# Side-chain swaps in a nanobody against aspartate 1-decarboxylase 2

The starting design was a 124-residue nanobody (VHH) modelled against aspartate 1-decarboxylase 2 from Phyllobacteriaceae.

Target: MRKIVAGKLHGIHVTEANLDYHGSITLDPDHCEEAGILPMEFVEIWNKNSGARISTYVILGERGSRCCILNGAAARTCQPGDQIIVCNSIYLDEAHITSLKPRIVTFDQDNNILDRLSYSVDLDPDGRYCFSILDEADEALAIPALVSGA

Starting design: EVQLLESGGGEVQPGGSLRLSCAASGFALRKFSMSWYRQAPGKQREWVSTIGRKGTTSYAESVKGRFTISRDNAKNTLYLQMSSLRAEDTAVYYCATDDLLSDSSSGGDGMDYWGQGTLVTVKP

Predicted complex (target, then binder):
């Protein structure tokens, strides 16, 4: 079994940080459903502004609110307006990595969804793994890091 | 190599207009969410505007109604049309993009690639 990324809220903006509440992240159920993130699931949270990395569990906020609220100890690492990545994972036998297609959702400053993308791992004709990021039409994106070799 | 190069900055009177350009090379600009940021002297860099892959635009409250983000995919160029300029708009303006993989960013603002910036000065 391998720990594999399963879904990502990429660049979602923190809307509130509540130090006086139980440790968790409160998310809009609509956003959770788009990325396949479940309530009470532990997620990794990576703060793109500060570089902080934490783990906490998901609770649900009001549907349609576009909320992203860091509660309790998690709120010490984030402030309103920070961009974060919320990433869940799944344990898979490596034989299934080519069928997973992790869902990646990106956001504007108001937490409206900009893009619905997926990661794809495929085998080339020589049996080697290839990685790509696909758009909604399953067309590969020319990502700067992949193109530039960075 | 990925490069972003801003141009079009300069001095302008209050109420004036400028059009900033950001020429992208090393990737297809149309495939990415693209943003403008600005940094006034002595202040933190702040977000100005974003255009998504599908053309959806968003703006900081301080610039709504005065600035328009756009792009020309054939020229691989991002634009920021600025009008009704004010002294508080004086800043170095940067274009930026996210590579959708990295969890860290240069300068702590959530973007992976940055241009060198272009200075806009609005006279008092």
């Amino acid at each position: 079994m391998r720990k594999i990324v399963a879904g990502k809220l990429h660049g979602i903006h923190v809307t509130e940080a509540n130090l006086d509440y139980h440790g968790s992240i409160t998310l809009d159920p609509d956003h959770c459903e788009e990325a396949g993130i479940l309530p009470m699931e532990f997620v990794e949270i990576w703060n793109k502004n500060s570089g902080a990395r934490i783990s906490t569990y998901v609770i649900l906020g009001e549907r349609g609110s576009r909320c992203c609220i860091l509660n309790g100890a998690a709120a010490r690492t984030c402030q309103p307006g920070d961009q974060i990545i919320v990433c869940n994972s799944i344990y898979l036998d490596e034989a299934h990595i080519t069928s997973l297609k992790p869902r990646i959702v990106t956001f504007d400053q108001d937490n409206n969804i900009l893009d619905r993308l997926s990661y794809s791992v495929d085998l080339d004709p020589d049996g080697r793994y290839c990685f790509s990021i696909l758009d909604e039409a399953d067309e590969a994106l020319a990502i700067p890091a992949l193109v530039s070799g960075a | 190599e990925v490069q972003l190069l801003e141009s079009g900055g300069g001095e302008v009177q209050p109420g004036g207009s400028l059009r900033l350009s950001c020429a992208a090379s090393g990737f297809a600009l149309r495939k990415f969410s693209m943003s403008w940021y600005r940094q006034a002297p002595g202040k933190q860099r702040e977000w100005v505007s974003t255009i998504g892959r599908k053309g959806t635009t968003s703006y900081a409250e301080s610039v709504k109604g005065r600035f328009t983000i756009s792009r020309d995919n054939a020229k691989n160029t991002l634009y920021l049309q600025m009008s009704s300029l004010r002294a508080e708009d004086t800043a170095v303006y940067y274009c930026a993009t996210d590579d959708l993989l990295s969890d860290s960013s240069s300068g702590g603002d959530g973007m992976d690639y940055w241009g060198q910036g272009t200075l806009v000065t609005v006279k008092p």

All structures and binding effects were predicted from computer-built interfaces, not measured. Numbering runs sequentially along each chain and follows no antibody scheme.

The nanobody's CDR3 lay across target strand residues, including H10, W46, Y119 and I133, and reached loop residue K48. CDR2 met target D108 and D115, while CDR1 rested near target P144. Each mutant was made from and compared with the template, meaning the best design so far.

## 1. L100->I and G110->Y

Both CDR3 residues had made backbone hydrogen bonds, L100 to target Y119 and G110 to target K48. The mutant was expected to be a weaker binder and was set aside. It could not be placed reliably on the target. Branching near the backbone at 100 or bulk at 110 may have disturbed the loop.

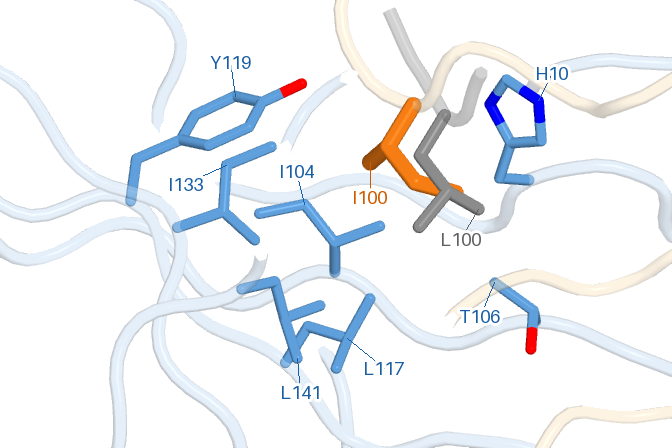
L100->I near target H10, Y119 and I133, with the old side chain gray, the new one orange and target residues blue. In every panel, a dashed line is a polar contact in that particular model; the description keeps to bonds found in a majority of the models.

## 2. D103->L

In CDR3, D103 had rested against target W46 and formed a salt bridge with target R53. Predicted binding hardly changed, so the template stayed. Leucine found no lasting partner, and binder L101 lost target I133. However, binder S102 gained target K8 and W46, and binder K31 met target L141, which may have offset the losses.

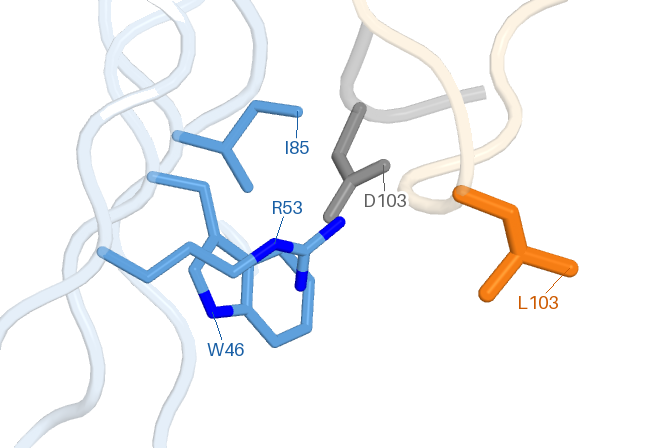
D103->L beside target W46, R53 and I85.

## 3. G110->N

This swap added a small polar side chain where the CDR3 backbone bonded to target K48. The mutant was expected to bind about as well as the template, which was retained. Asparagine kept that bond, leaned against K48 and hydrogen-bonded to target Q83. Binder Y37 lost its own bond to Q83, suggesting an even trade.

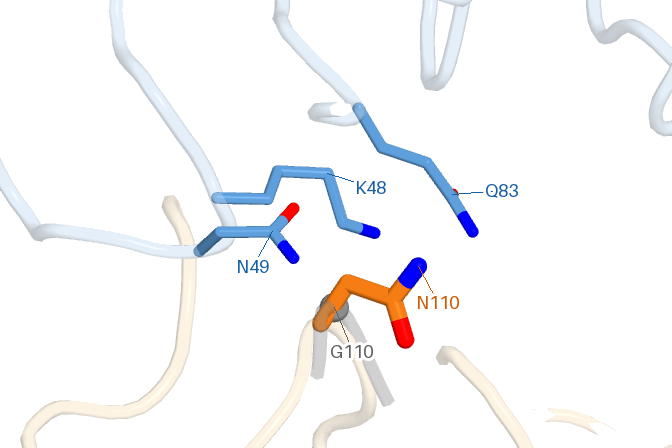
G110->N with target K48, N49 and Q83.

## 4. S33->T and D98->N

S33 in CDR1 had only grazed target L114, whereas D98 in CDR3 had hydrogen-bonded to target H10 and formed a salt bridge with target K48. Together the swaps were expected to give a weaker binder, and neither was kept. No dependable pose emerged. Losing the charge that paired with K48 was a plausible cause, although D98->N was never tested alone.

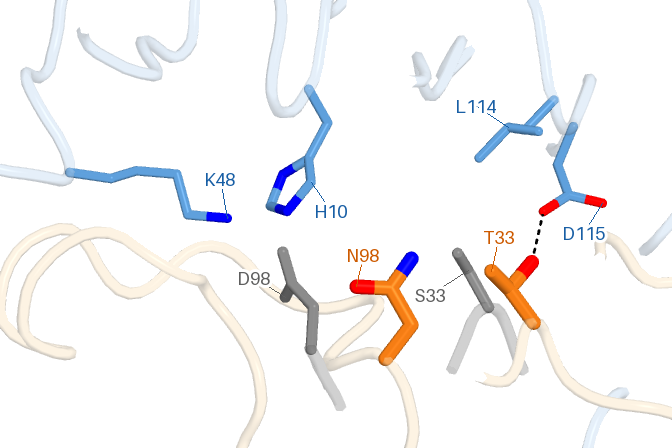
D98->N and S33->T with target H10, K48, L114 and D115.

## 5. S104->G

S104 in CDR3 had made no consistent contact with the target. With glycine there, the design was expected to be a stronger binder, and it became the template. G104 merely brushed target N47, K48, G51 and I85, but its neighbour D103 gained a backbone hydrogen bond to target R53. Glycine permits backbone angles that other residues resist, which may have let the loop settle closer.

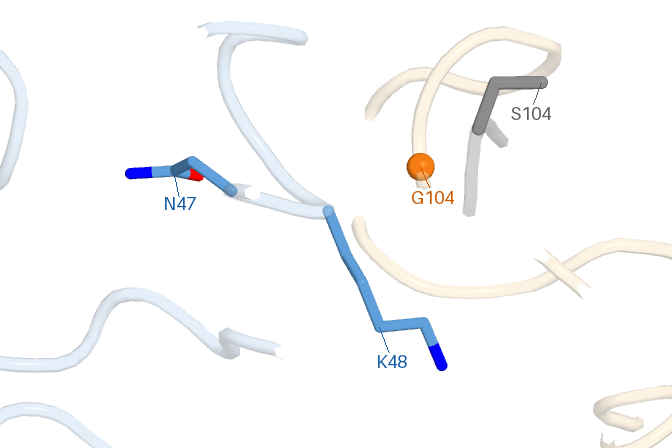
S104->G near target N47 and K48.

## 6. G104->A and G110->I

Of these CDR3 glycines, G104 had skimmed the surface around target K48, and G110 had bonded to K48 through its backbone. Expected binding was essentially unchanged, and both glycines stayed. A104 met target W46, while I110 kept the bond and lay against target K48 and N49. The added packing may have been cancelled by two lost hydrogen bonds, from binder Y37 to target Q83 and from the binder D103 backbone to target R53.

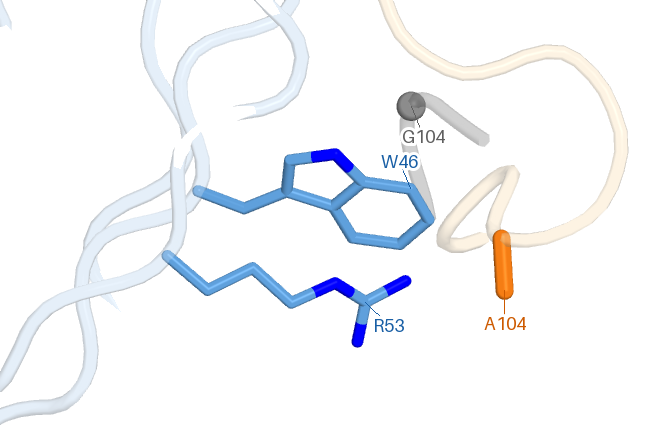
G104->A near target W46 and R53, with the old binder laid onto the new pose.

## 7. T56->R

In CDR2, T56 had lacked a regular target partner. The arginine mutant was expected to be neither a stronger nor a weaker binder and was not adopted. It did form a salt bridge with target D108 and touch target N112. Surface charge pairs often barely repay the cost of shedding water and ordering a long side chain, as may have happened here.

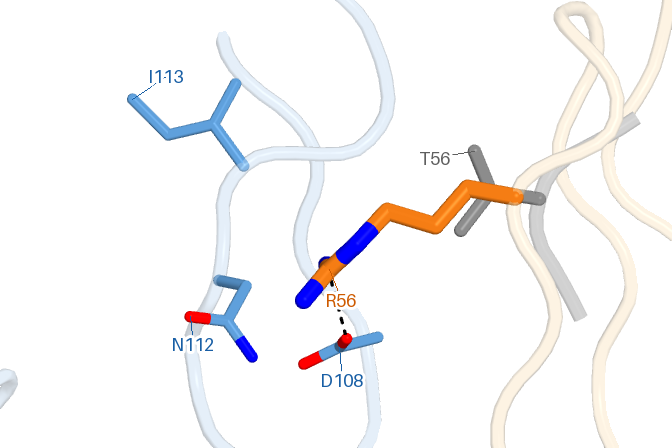
T56->R with target D108, N112 and I113.

## 8. D103->L and G110->Y

In the template's CDR3, D103 had touched target W46 and held target R53 by both a salt bridge and a backbone bond, while G110 had bonded to target K48. A much weaker binder was expected, and the pair was dropped. The model gave no trustworthy pose. D103->L had been tolerated alone, and both mutants carrying Y110 fared poorly, which cast suspicion on the tyrosine. Still, D103 might have mattered more once G104 was present.

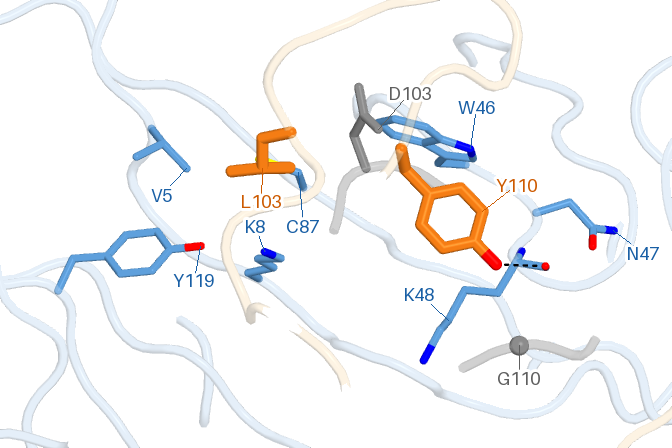
D103->L and G110->Y with target K8, W46, K48 and Y119.

## 9. S33->T

S33 in CDR1 had sat just within reach of target L114 and D115. Threonine left predicted binding about level, so serine remained. T33 hydrogen-bonded to D115, and binder L101 picked up target I143, without evident benefit. This tolerance pointed toward D98->N as the likelier problem in mutant 4.

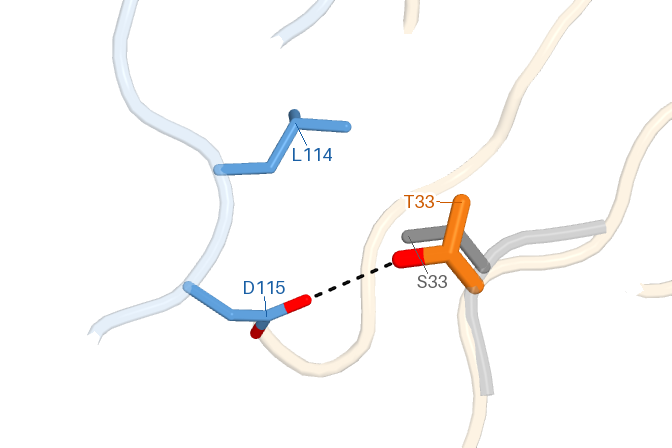
S33->T beside target L114 and D115.

## 10. D98->E

D98 in CDR3 had tied the binder to target H10 by a hydrogen bond and to target K48 by a salt bridge. Lengthening it by one carbon was expected to make a weaker binder, and aspartate stayed. Glutamate made both interactions too, so the contacts did not explain the decline. The longer chain perhaps reached the same partners at a cost in strain or flexibility.

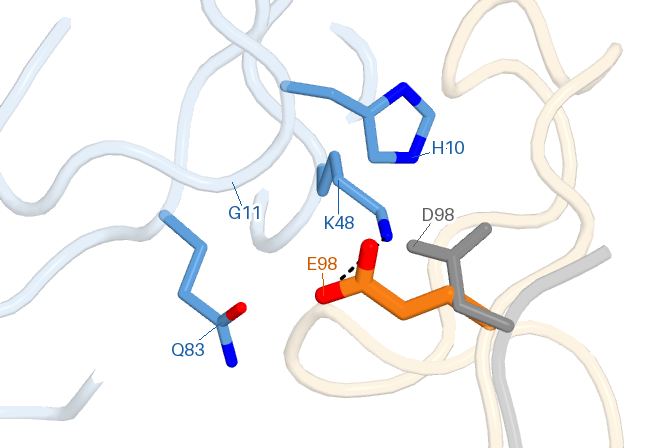
D98->E with target H10, K48 and Q83.

## 11. S33->Y

An aromatic ring replaced the CDR1 serine that had lightly touched target L114 and D115. This mutant was expected to be a much stronger binder and took over as the template. Y33 lay against target T106 and L114. In CDR2, binder R53 gained a backbone hydrogen bond to target D115, and S58 gained packing and a hydrogen bond with target D108. The ring probably covered strand surface that serine and threonine could not, and may have helped seat CDR2.

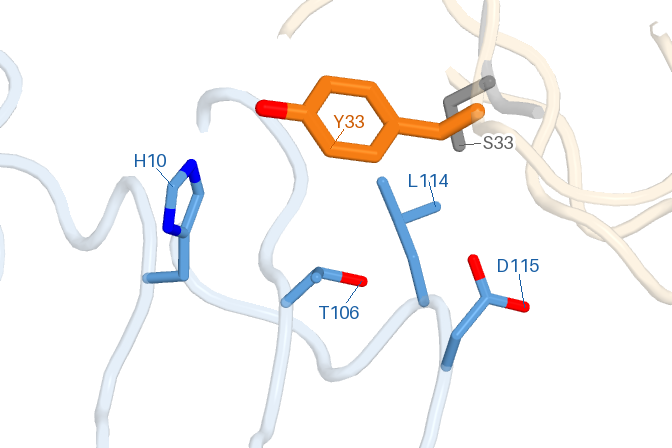
S33->Y among target H10, T106, L114 and D115.

## 12. K54->N

K54 in CDR2 had made only glancing contact with target D115 and A137. Comparable binding was predicted for asparagine, and the template kept its lysine. N54 hydrogen-bonded to the backbone of target L114 and, through its own backbone, to D115, while binder Y33 reached target H10. The new bonds may simply have replaced bonds to water.

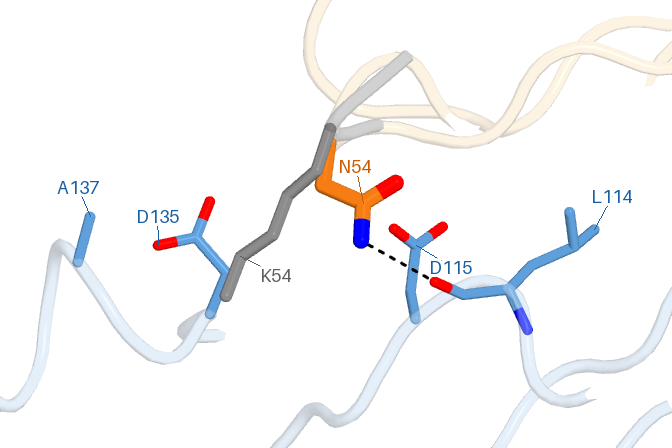
K54->N with target L114, D115, D135 and A137.

## 13. G108->W and G110->Q

Both CDR3 glycines had faced one target loop, G108 grazing K48 and N49, and G110 bonding to K48. The result was expected to be a far weaker binder and was discarded. Its position on the target was uncertain. Since position 110 had accepted asparagine and isoleucine, crowding or lost flexibility at 108 seemed likelier, though neither swap was isolated.

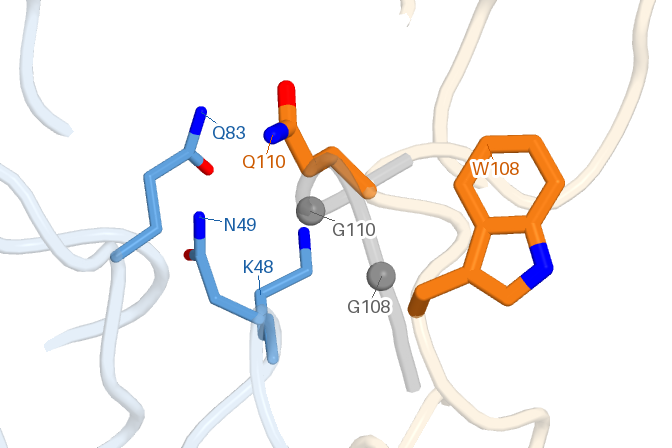
G110->Q and G108->W near target K48, N49 and Q83.

## 14. L100->H

L100 in CDR3 had nestled against target H10 and I133, with backbone hydrogen bonds to target K8 and Y119. This single swap was expected to yield a much weaker binder, so leucine stayed. No reliable contacts could be assigned. A rigid, polar ring probably suited this largely hydrophobic patch poorly. Mutant 1 hinted that shape mattered too, although its isoleucine came with a second swap.

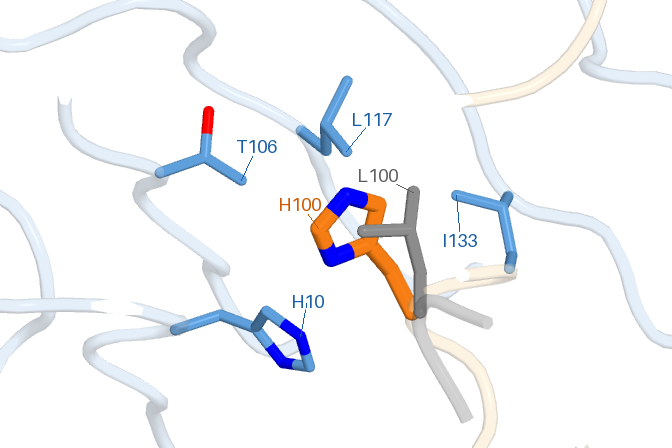
L100->H among target H10, T106, L117 and I133.

## 15. G108->D and D112->V

Binder G108 and D112, both in CDR3, had lightly touched target K48, with G108 also near target N49. The prediction was for a far weaker binder, and the template stood. Without a credible pose, the cause remained open. Both mutants that replaced G108 suffered, consistent with a need for glycine, but losing the charge at 112 could also have contributed.

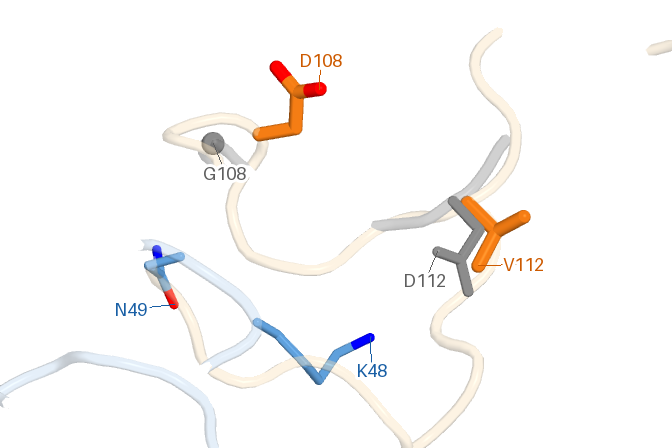
G108->D and D112->V near target K48 and N49, with the mutant laid onto the earlier design's pose.

## 16. Y33->T and K54->M

Y33 in CDR1 had covered target T106 and L114, while K54 in CDR2 had scarcely reached target D115 and A137. The double mutant was expected to be a stronger binder, and both swaps entered the template.

T33 only brushed target L114 and D115, but M54 lay against target D135 and A137 and made a backbone bond to D115. Binder L100 gained target I104, and binder S105 met target K48. Meanwhile, L100 lost its bond to target Y119, and binder R53 lost its packing against D135. Methionine's flexible, nonpolar chain may have fitted better than lysine or asparagine, but it was never tested alone, so the gain belonged to the pair.

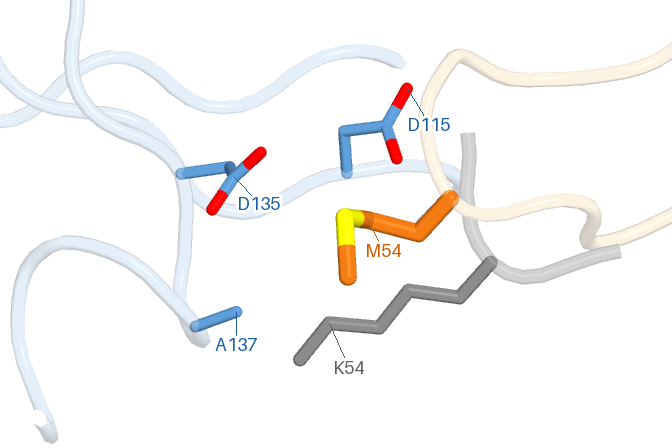
K54->M with target D115, D135 and A137.

## 17. D98->T and M111->A

In CDR3, D98 had still engaged target H10 and K48, while M111 had just grazed target Q83. These swaps were expected to produce a much weaker binder and were not kept. The model could not settle on a pose. Threonine cannot form the salt bridge, a likely liability, although M111 might also have supported the loop from within.

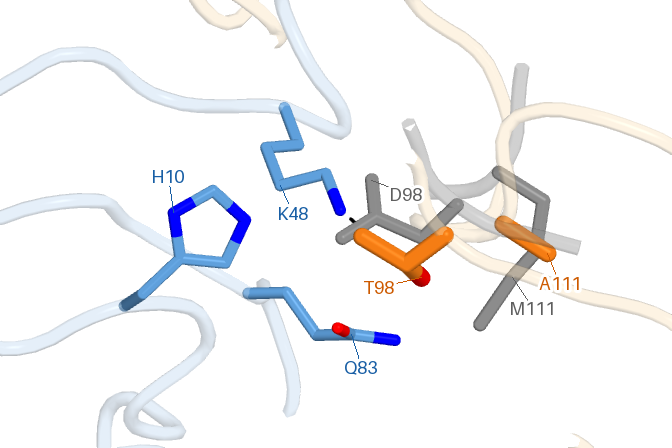
D98->T and M111->A with target H10, K48 and Q83.

## What the target wants from a binder

Mutant 16 ranked highest, differing from the start by S33->T, K54->M and S104->G. It was expected to be a much stronger binder than the starting design, and its interface was modelled with moderate confidence.

Final design: EVQLLESGGGEVQPGGSLRLSCAASGFALRKFTMSWYRQAPGKQREWVSTIGRMGTTSYAESVKGRFTISRDNAKNTLYLQMSSLRAEDTAVYYCATDDLLSDGSSGGDGMDYWGQGTLVTVKP

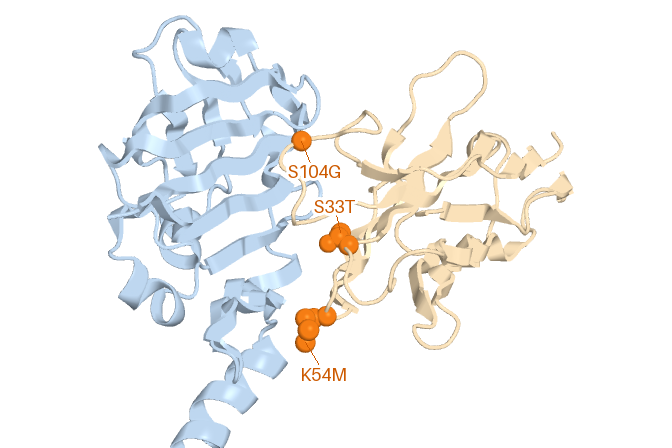
The final complex, with the target pale blue, the binder pale orange and the side chains that differ from the start as orange spheres.

The predictions favored an interface carried largely by CDR3. They preferred a short, acidic aspartate at 98, facing target H10 and K48, and a nonpolar leucine at 100, against target H10, I104 and I133. Binder L101, never varied, covered target Y119, F131 and I133. Binder D103 paired with target R53 but was replaceable in the starting design. Glycine was preferred to serine at 104.

Outside CDR3, the predictions favored tyrosine at 33 with lysine at 54 or, better still, threonine with methionine. Both arrangements had CDR2 backbone bonding to target D115 and binder S58 against target D108.

They argued against lengthening D98 or putting histidine at 100. Paired swaps also cautioned, less directly, against neutralizing D98, replacing G108 or placing tyrosine at 110. Extra hydrogen bonds or salt bridges from single swaps at 33, 54, 56 and 110 were not enough to strengthen predicted binding.